Fitting a minibinder to the surface of MepS

A protein surface made of loops, short strands and a stretch of helix poses a mixed chemical problem. Serines, threonines and exposed backbone need hydrogen-bond partners when they lose their water, while the hydrophobic and positively charged side chains among them each prefer different company. The site considered here was such a surface, on the NlpC/P60 domain of MepS, the murein DD-endopeptidase/LD-carboxypeptidase of Escherichia coli O157:H7.

Target sequence: VDVKSRIMDQYADWKGVRYRLGGSTKKGIDCSGFVQRTFREQFGLELPRSTYEQQEMGKSVSRSNLRTGDLVLFRAGSTGRHVGIYIGNNQFVHASTSSGVIISSMNEPYWKKRYNEARRVL

Starting minibinder, 92 residues: MKLRKKLSFLLDNKKAFLKFLKKDLKDDKEFAAANGDNIYEMAKRLEKLGASDKDIFKLYSQYLSLASQDPDAGNVFKNYTDEEILEIVRRQ

All the complexes were modeled, and all the binding outcomes were computed rather than measured. Each variant was made from the best design so far, called the reference, and compared with it.

The affinity of the L66Y and A67I variant was estimated to be far lower than that of the starting reference. Both positions lay on the binder's helix 4, which supplied much of the interface. L66 had rested against target Y19; tyrosine added a hydrogen bond there and reached target L21 and T97, while I67 met target A76. But binder D24 and S65 lost packing against the target, suggesting that the added bulk disturbed the fit elsewhere.

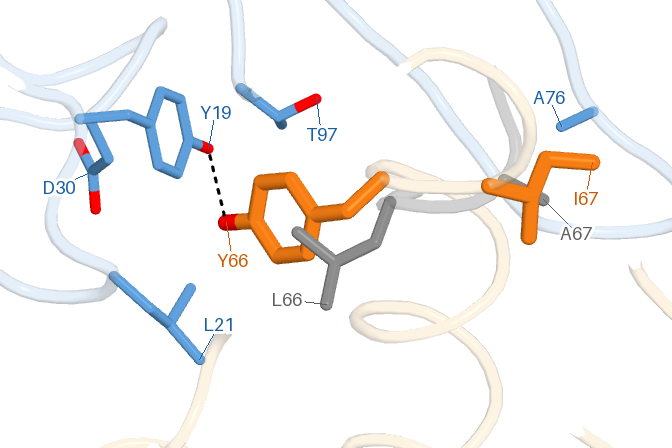
L66Y and A67I near target Y19, L21, A76 and T97, with old side chains gray, new ones orange and target residues blue. These views use one predicted model apiece and draw its polar contacts as dashes; the text follows the consensus of the predictions, so the two can differ.

The predicted verdict on L66H with S68Y was reduced binding. Histidine also spread from target Y19 to L21 and T97, and the new tyrosine, farther along helix 4, leaned on target T97. Meanwhile binder L64 and S65 came away from target G77 and G80. The rings may have changed how the helix sat, though neither could be blamed alone.

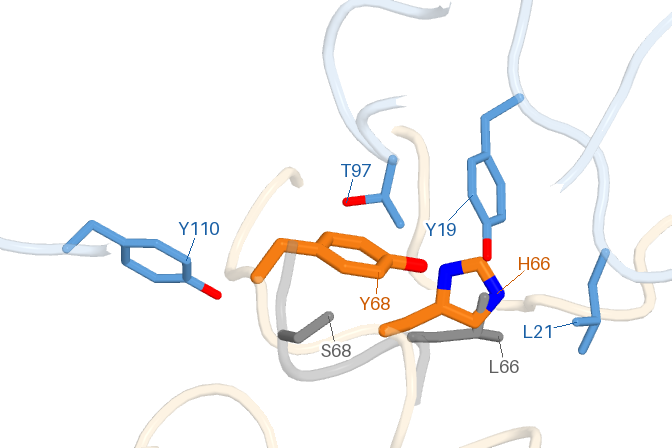
L66H and S68Y near target Y19, L21, T97 and Y110, with the old binder laid onto the new pose.

The computed effect of I88L was strongly unfavorable for binding. Isoleucine on helix 6 had lain against target L21, and the leucine variant could not be placed reliably on the target. Since these side chains differ only in branching, shape probably mattered here, either at the interface or within the binder.

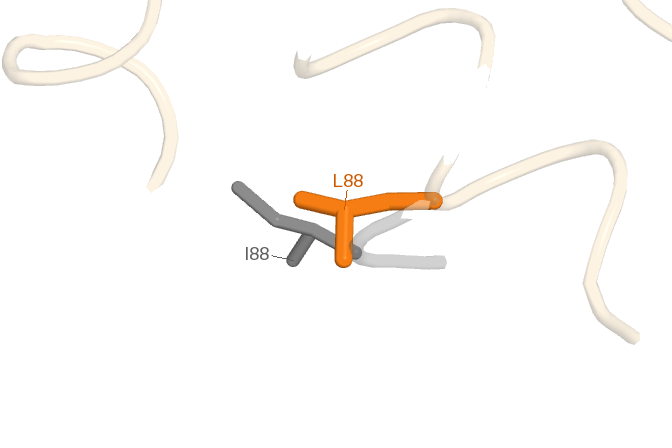
I88L, with the old binder laid onto the new pose and no target residue close enough to draw.

L64Y was predicted to be sharply affinity-reducing. The helix 4 leucine had sat against target G77, and tyrosine gave no trustworthy model of the complex. Packing against glycine means approaching the backbone closely, which may have left no room for a rigid ring.

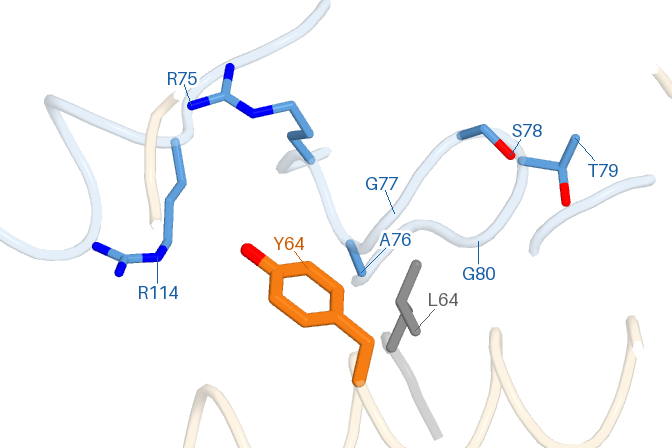
L64Y beside target R75 through G80 and R114.

R91Y appeared inconsequential for modeled binding. Neither arginine nor tyrosine at this helix 6 position kept a steady hold on the target, which probably explains why trading a charge for a ring mattered so little.

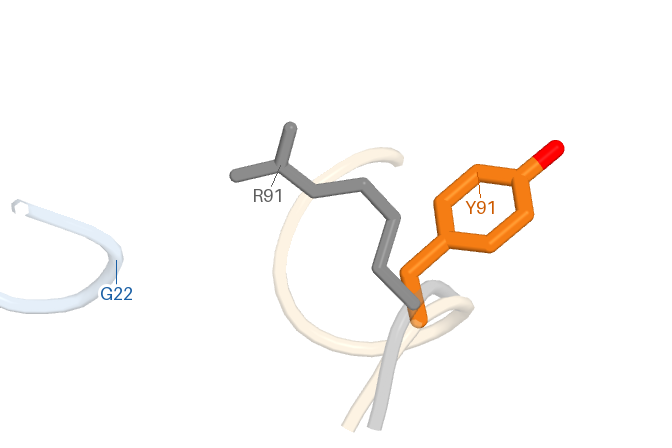
R91Y near target G22.

D70L was expected to leave the binder holding the target about as tightly. The aspartate, in the loop after helix 4, had only grazed target T97, S98 and Y110. Leucine settled against the first two, but binder L66 lost target Y19 and binder Q69 traded a hydrogen bond to target T97 for one to S96. The gains and losses may have canceled.

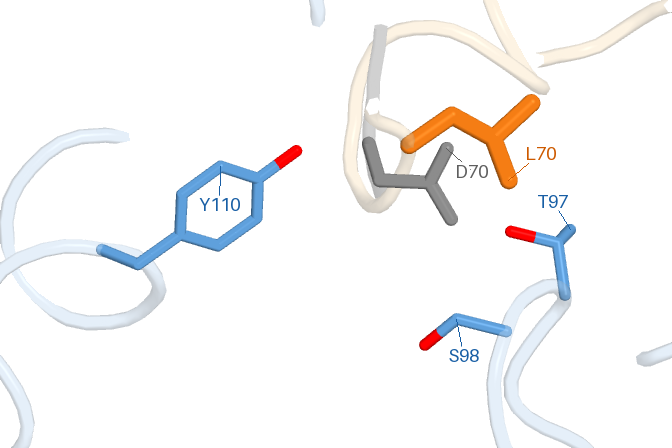
D70L beside target T97, S98 and Y110.

The D24E and D28E variant's affinity was estimated to be lower than the reference's. On helix 2, E24 kept the hydrogen bonds to target S78 but lost aspartate's packing against target G77 and S78. In the following loop, E28 preserved the salt bridge to target R114. The charges were unchanged, so glutamate's extra length was the likely problem at one or both positions.

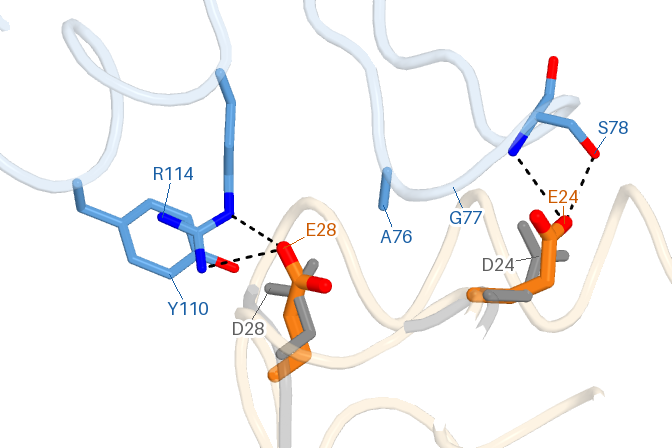
D24E and D28E near target G77, S78 and R114.

For D28Y with S68Y, the computed verdict was greatly reduced binding. Y28 gave up the salt bridge to target R114 and found no lasting replacement. Y68 reached target A76 and hydrogen-bonded to R114, but the binder shifted, and its D24 and D27 lost contacts. Both the missing charge and the bulky ring at 68 could have contributed.

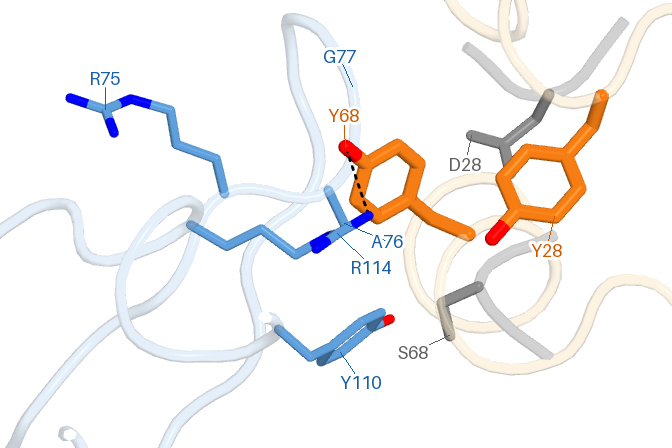
D28Y and S68Y near target A76, Y110 and R114, with the old binder laid onto the new pose.

A73G had a strongly unfavorable effect on predicted binding. Alanine on helix 5 had touched target T97, and glycine lost that contact, while binder L64 parted from target G77. Glycine also tends to destabilize helices, so removing a methyl group may have cost both packing and local structure.

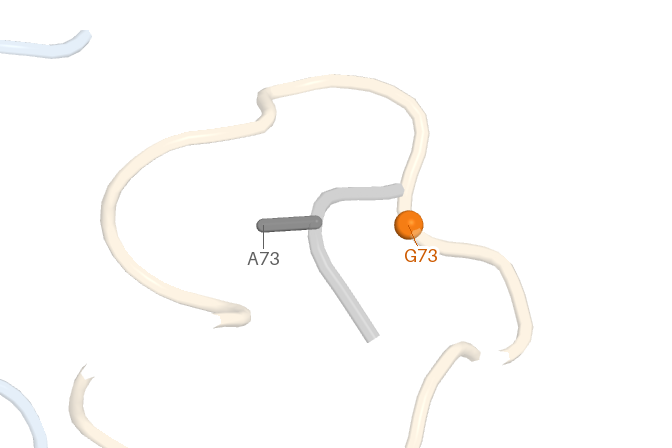
A73G, with the old binder laid onto the new pose and no target residue near enough to show.

Together, F57Q and R91I were predicted to be affinity-neutral. Glutamine lost the contact that phenylalanine had made from helix 4 to target T79, and position 91 remained disengaged. Either the ring contributed little, or new contacts from the binder's N-terminus, including M1 against target T79, made up for it.

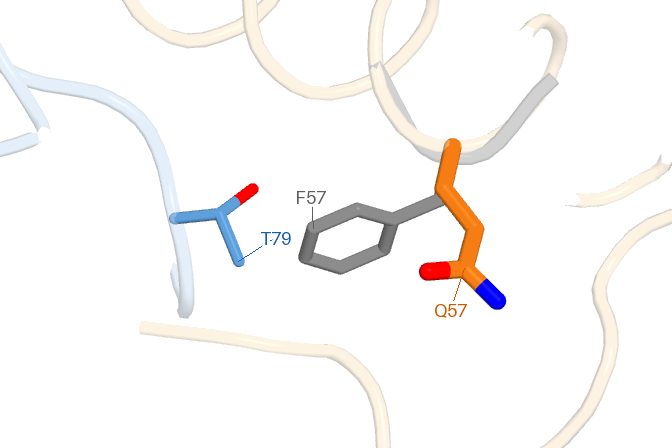
F57Q beside target T79.

A67Y with S68M appeared detrimental to modeled binding. Methionine reached into a patch formed by target F74, R75, A76, R81 and H82, extending as far as R114, while Y67 merely kept its backbone hydrogen bond to target Y110. Binder L64 and S65 again lost target G77 and G80. Either larger side chain might have displaced the helix, and the starting design remained the reference.

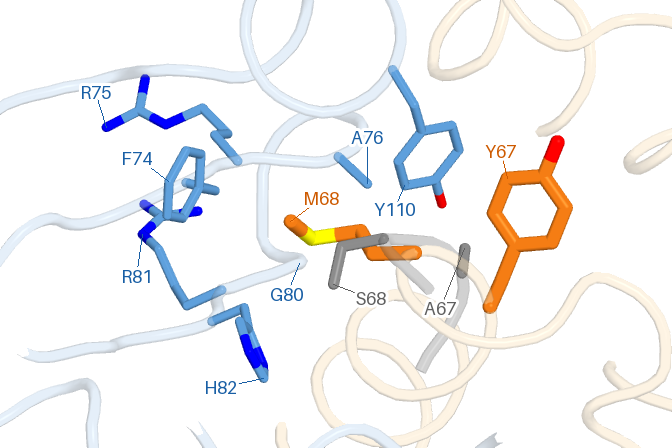
A67Y and S68M near target F74, R75, A76, R81, H82 and Y110.

Q69S with D70N was expected to leave the binder holding the target far less tightly. At the end of helix 4, Q69 had nestled against target H82, S96 and T97, hydrogen-bonding to H82 and T97. The variant had no dependable bound arrangement. Serine was probably too short to replace glutamine in that network, although a contribution from D70N could not be excluded.

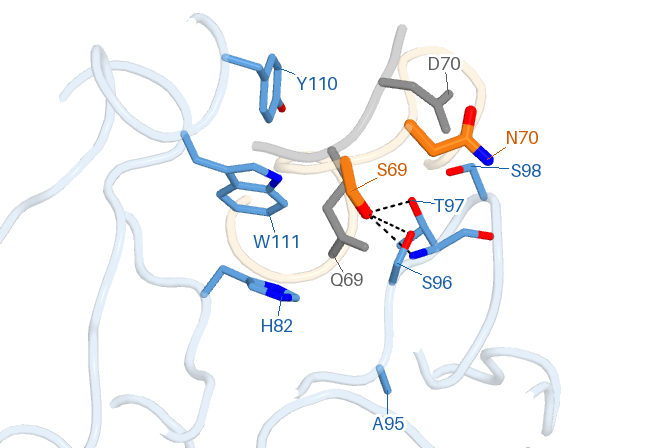
Q69S and D70N near target H82, S96, T97, S98 and Y110.

The Y80F variant's affinity was estimated to be slightly higher than the reference's. In the loop after helix 5, tyrosine had hydrogen-bonded to the backbone of target L21. Phenylalanine instead lay against target R20, and binder V76 gained contact with target Y19. Without a hydroxyl to satisfy, the ring may have been freer to pack along arginine's hydrocarbon stem. Y80F was carried forward.

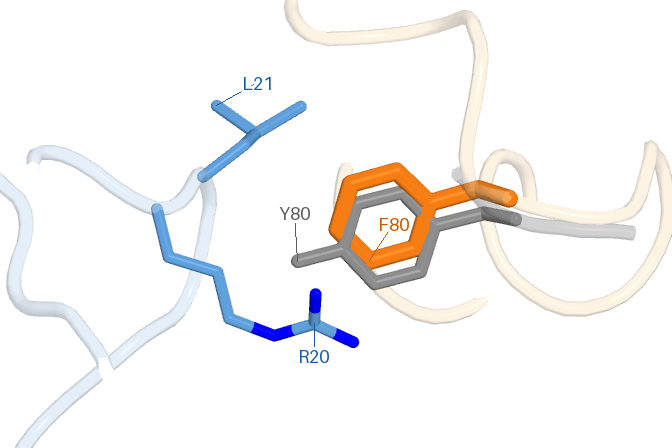
Y80F beside target R20 and L21.

The predicted verdict on S68V with N79D was improved binding. In this reference, S68 only brushed the target. Valine fitted against target F74, R75, A76, R81 and H82, and its backbone hydrogen-bonded to target Y110. A compact hydrophobic group plausibly filled this patch without the disturbances seen in the methionine and tyrosine variants. On helix 5, N79 had made no steady contact, whereas D79 skimmed target R18 and R20, whose positive charges could have attracted it. Neither mutation was tested alone, and both entered the reference.

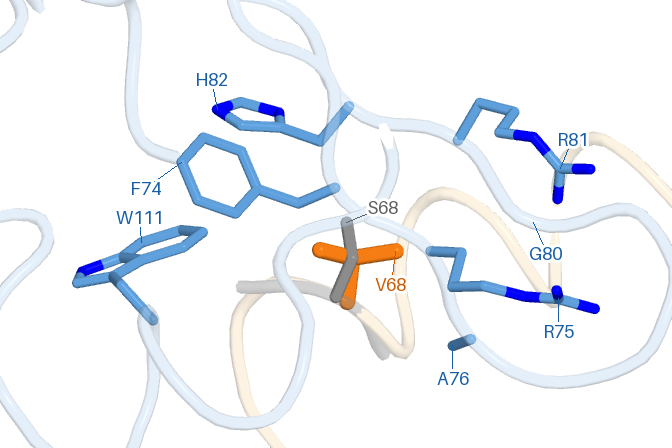
S68V among target F74, R75, A76, R81 and H82.

The computed effect of S65N was slightly favorable for binding. Asparagine kept serine's hydrogen bond from helix 4 to the backbone of target R81, and its packing moved from target G80 to R81. Nearby, binder L64 gained target T79 and binder V68 gained target G80. That closer fit may have outweighed the contacts lost between binder D27 and target K113, and between binder A67 and target Y110. S65N was kept.

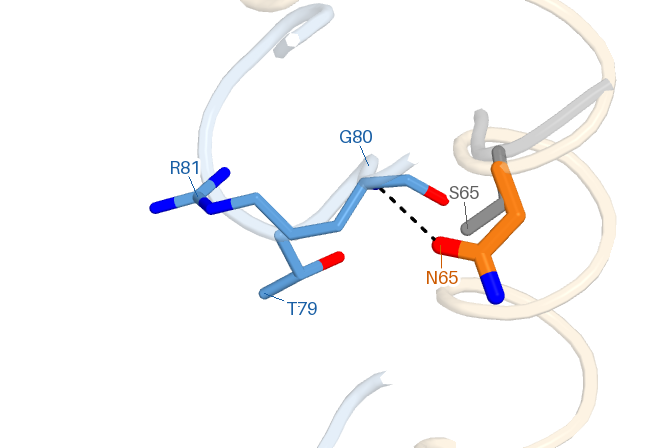
S65N beside target T79, G80 and R81.

D70Q came out as affinity-neutral in the predictions. By now, binder D70 hydrogen-bonded to target T97 and, through its backbone, to target Y110. Glutamine lost these bonds and made only glancing contact, but binder Q69 and P71 picked up packing against target W111 and T97, respectively, perhaps compensating.

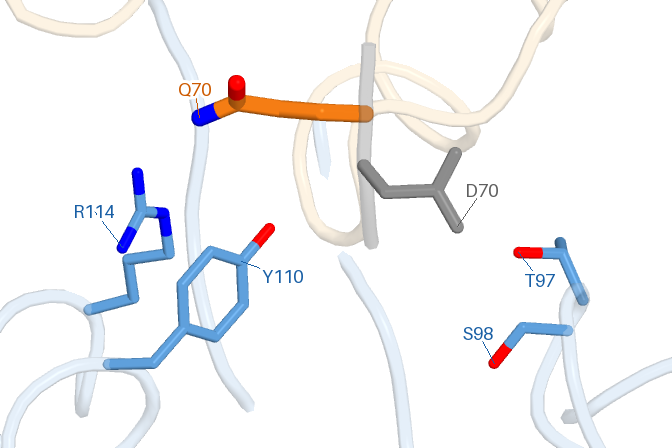
D70Q near target T97, S98, Y110 and R114.

D27E appeared to make no real difference to modeled binding. This loop aspartate hovered at the edge of target K113 and R114, and glutamate scarcely reached R114. Keeping the charge at such a loosely engaged position presumably left little to change.

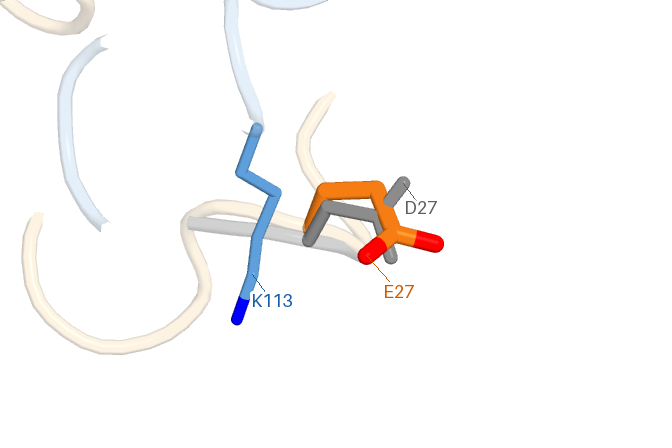
D27E near target K113.

Q92L was expected to leave binding about as tight as before. The binder's C-terminal residue moved from target S50 to R49. Its neighbor R91 gained a hydrogen bond to the backbone of target G22 but also approached the like charge of target R49. With other contacts lost elsewhere, this looked like an even trade, and the reference stood.

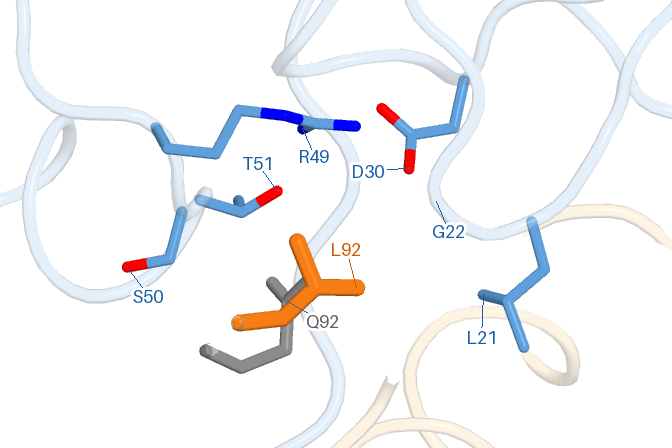
Q92L near target G22, R49 and S50.

The D70G variant's affinity was estimated to be higher than the reference's. Glycine gave up the hydrogen bond to target T97 but kept the backbone bond to target Y110. Binder Q69 lost its own backbone bond to Y110, while binder V76 gained packing against target T97. The contacts alone did not clearly explain the improvement. Leucine and glutamine had also removed the charge without benefit, so glycine's small size or backbone freedom may have eased the turn between helices 4 and 5. D70G was carried forward.

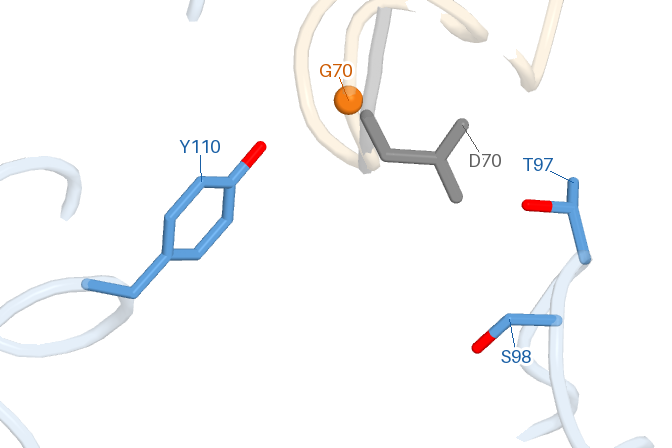
D70G beside target T97, S98 and Y110.

The best design overall combined S65N, S68V, D70G, N79D and Y80F. It was predicted to bind far better than the start, and its interface was modeled with confidence.

Final sequence: MKLRKKLSFLLDNKKAFLKFLKKDLKDDKEFAAANGDNIYEMAKRLEKLGASDKDIFKLYSQYLNLAVQGPDAGNVFKDFTDEEILEIVRRQ

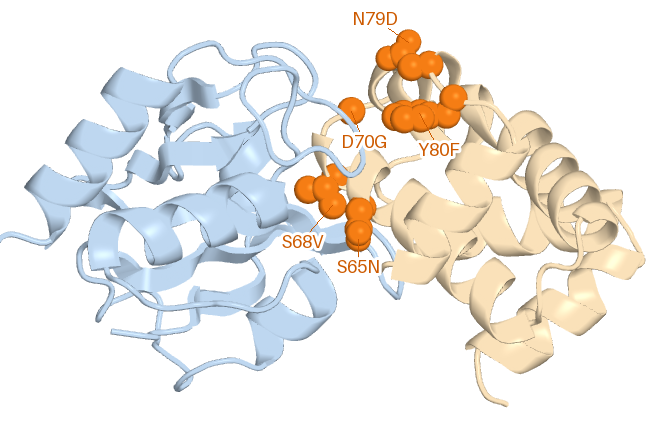
The final complex, with the target pale blue, the binder pale orange and side chains that differ from the start as orange spheres.

The predictions favored a binder with helix 4 seated closely along target F74 through H82. That meant leucine at binder position 64, asparagine at 65 to bond with the target's backbone, compact valine at 68, and glutamine at 69 to reach target H82 and T97. Glycine suited the turn at 70, and alanine at 73 kept contact with target T97. On one flank, binder L66, V76, F77, F80 and I88 provided hydrophobic cover for target Y19, R20 and L21, with possible help from the charge of binder D79. On the other, short aspartates at binder positions 24 and 28 engaged target S78 and R114.

The predictions disfavored variants with rings at binder positions 64, 66 or 68, extra bulk at 67, altered branching at 88 or glycine at 73. They also went against those that shortened 69, lengthened the acids at 24 and 28, or removed the charge at 28, though many of these changes were seen only in pairs. Positions 27, 57, 91 and 92 tolerated the substitutions tried. At the center of the site, the favored side chains were those that filled the available space while letting their neighbors stay against the target.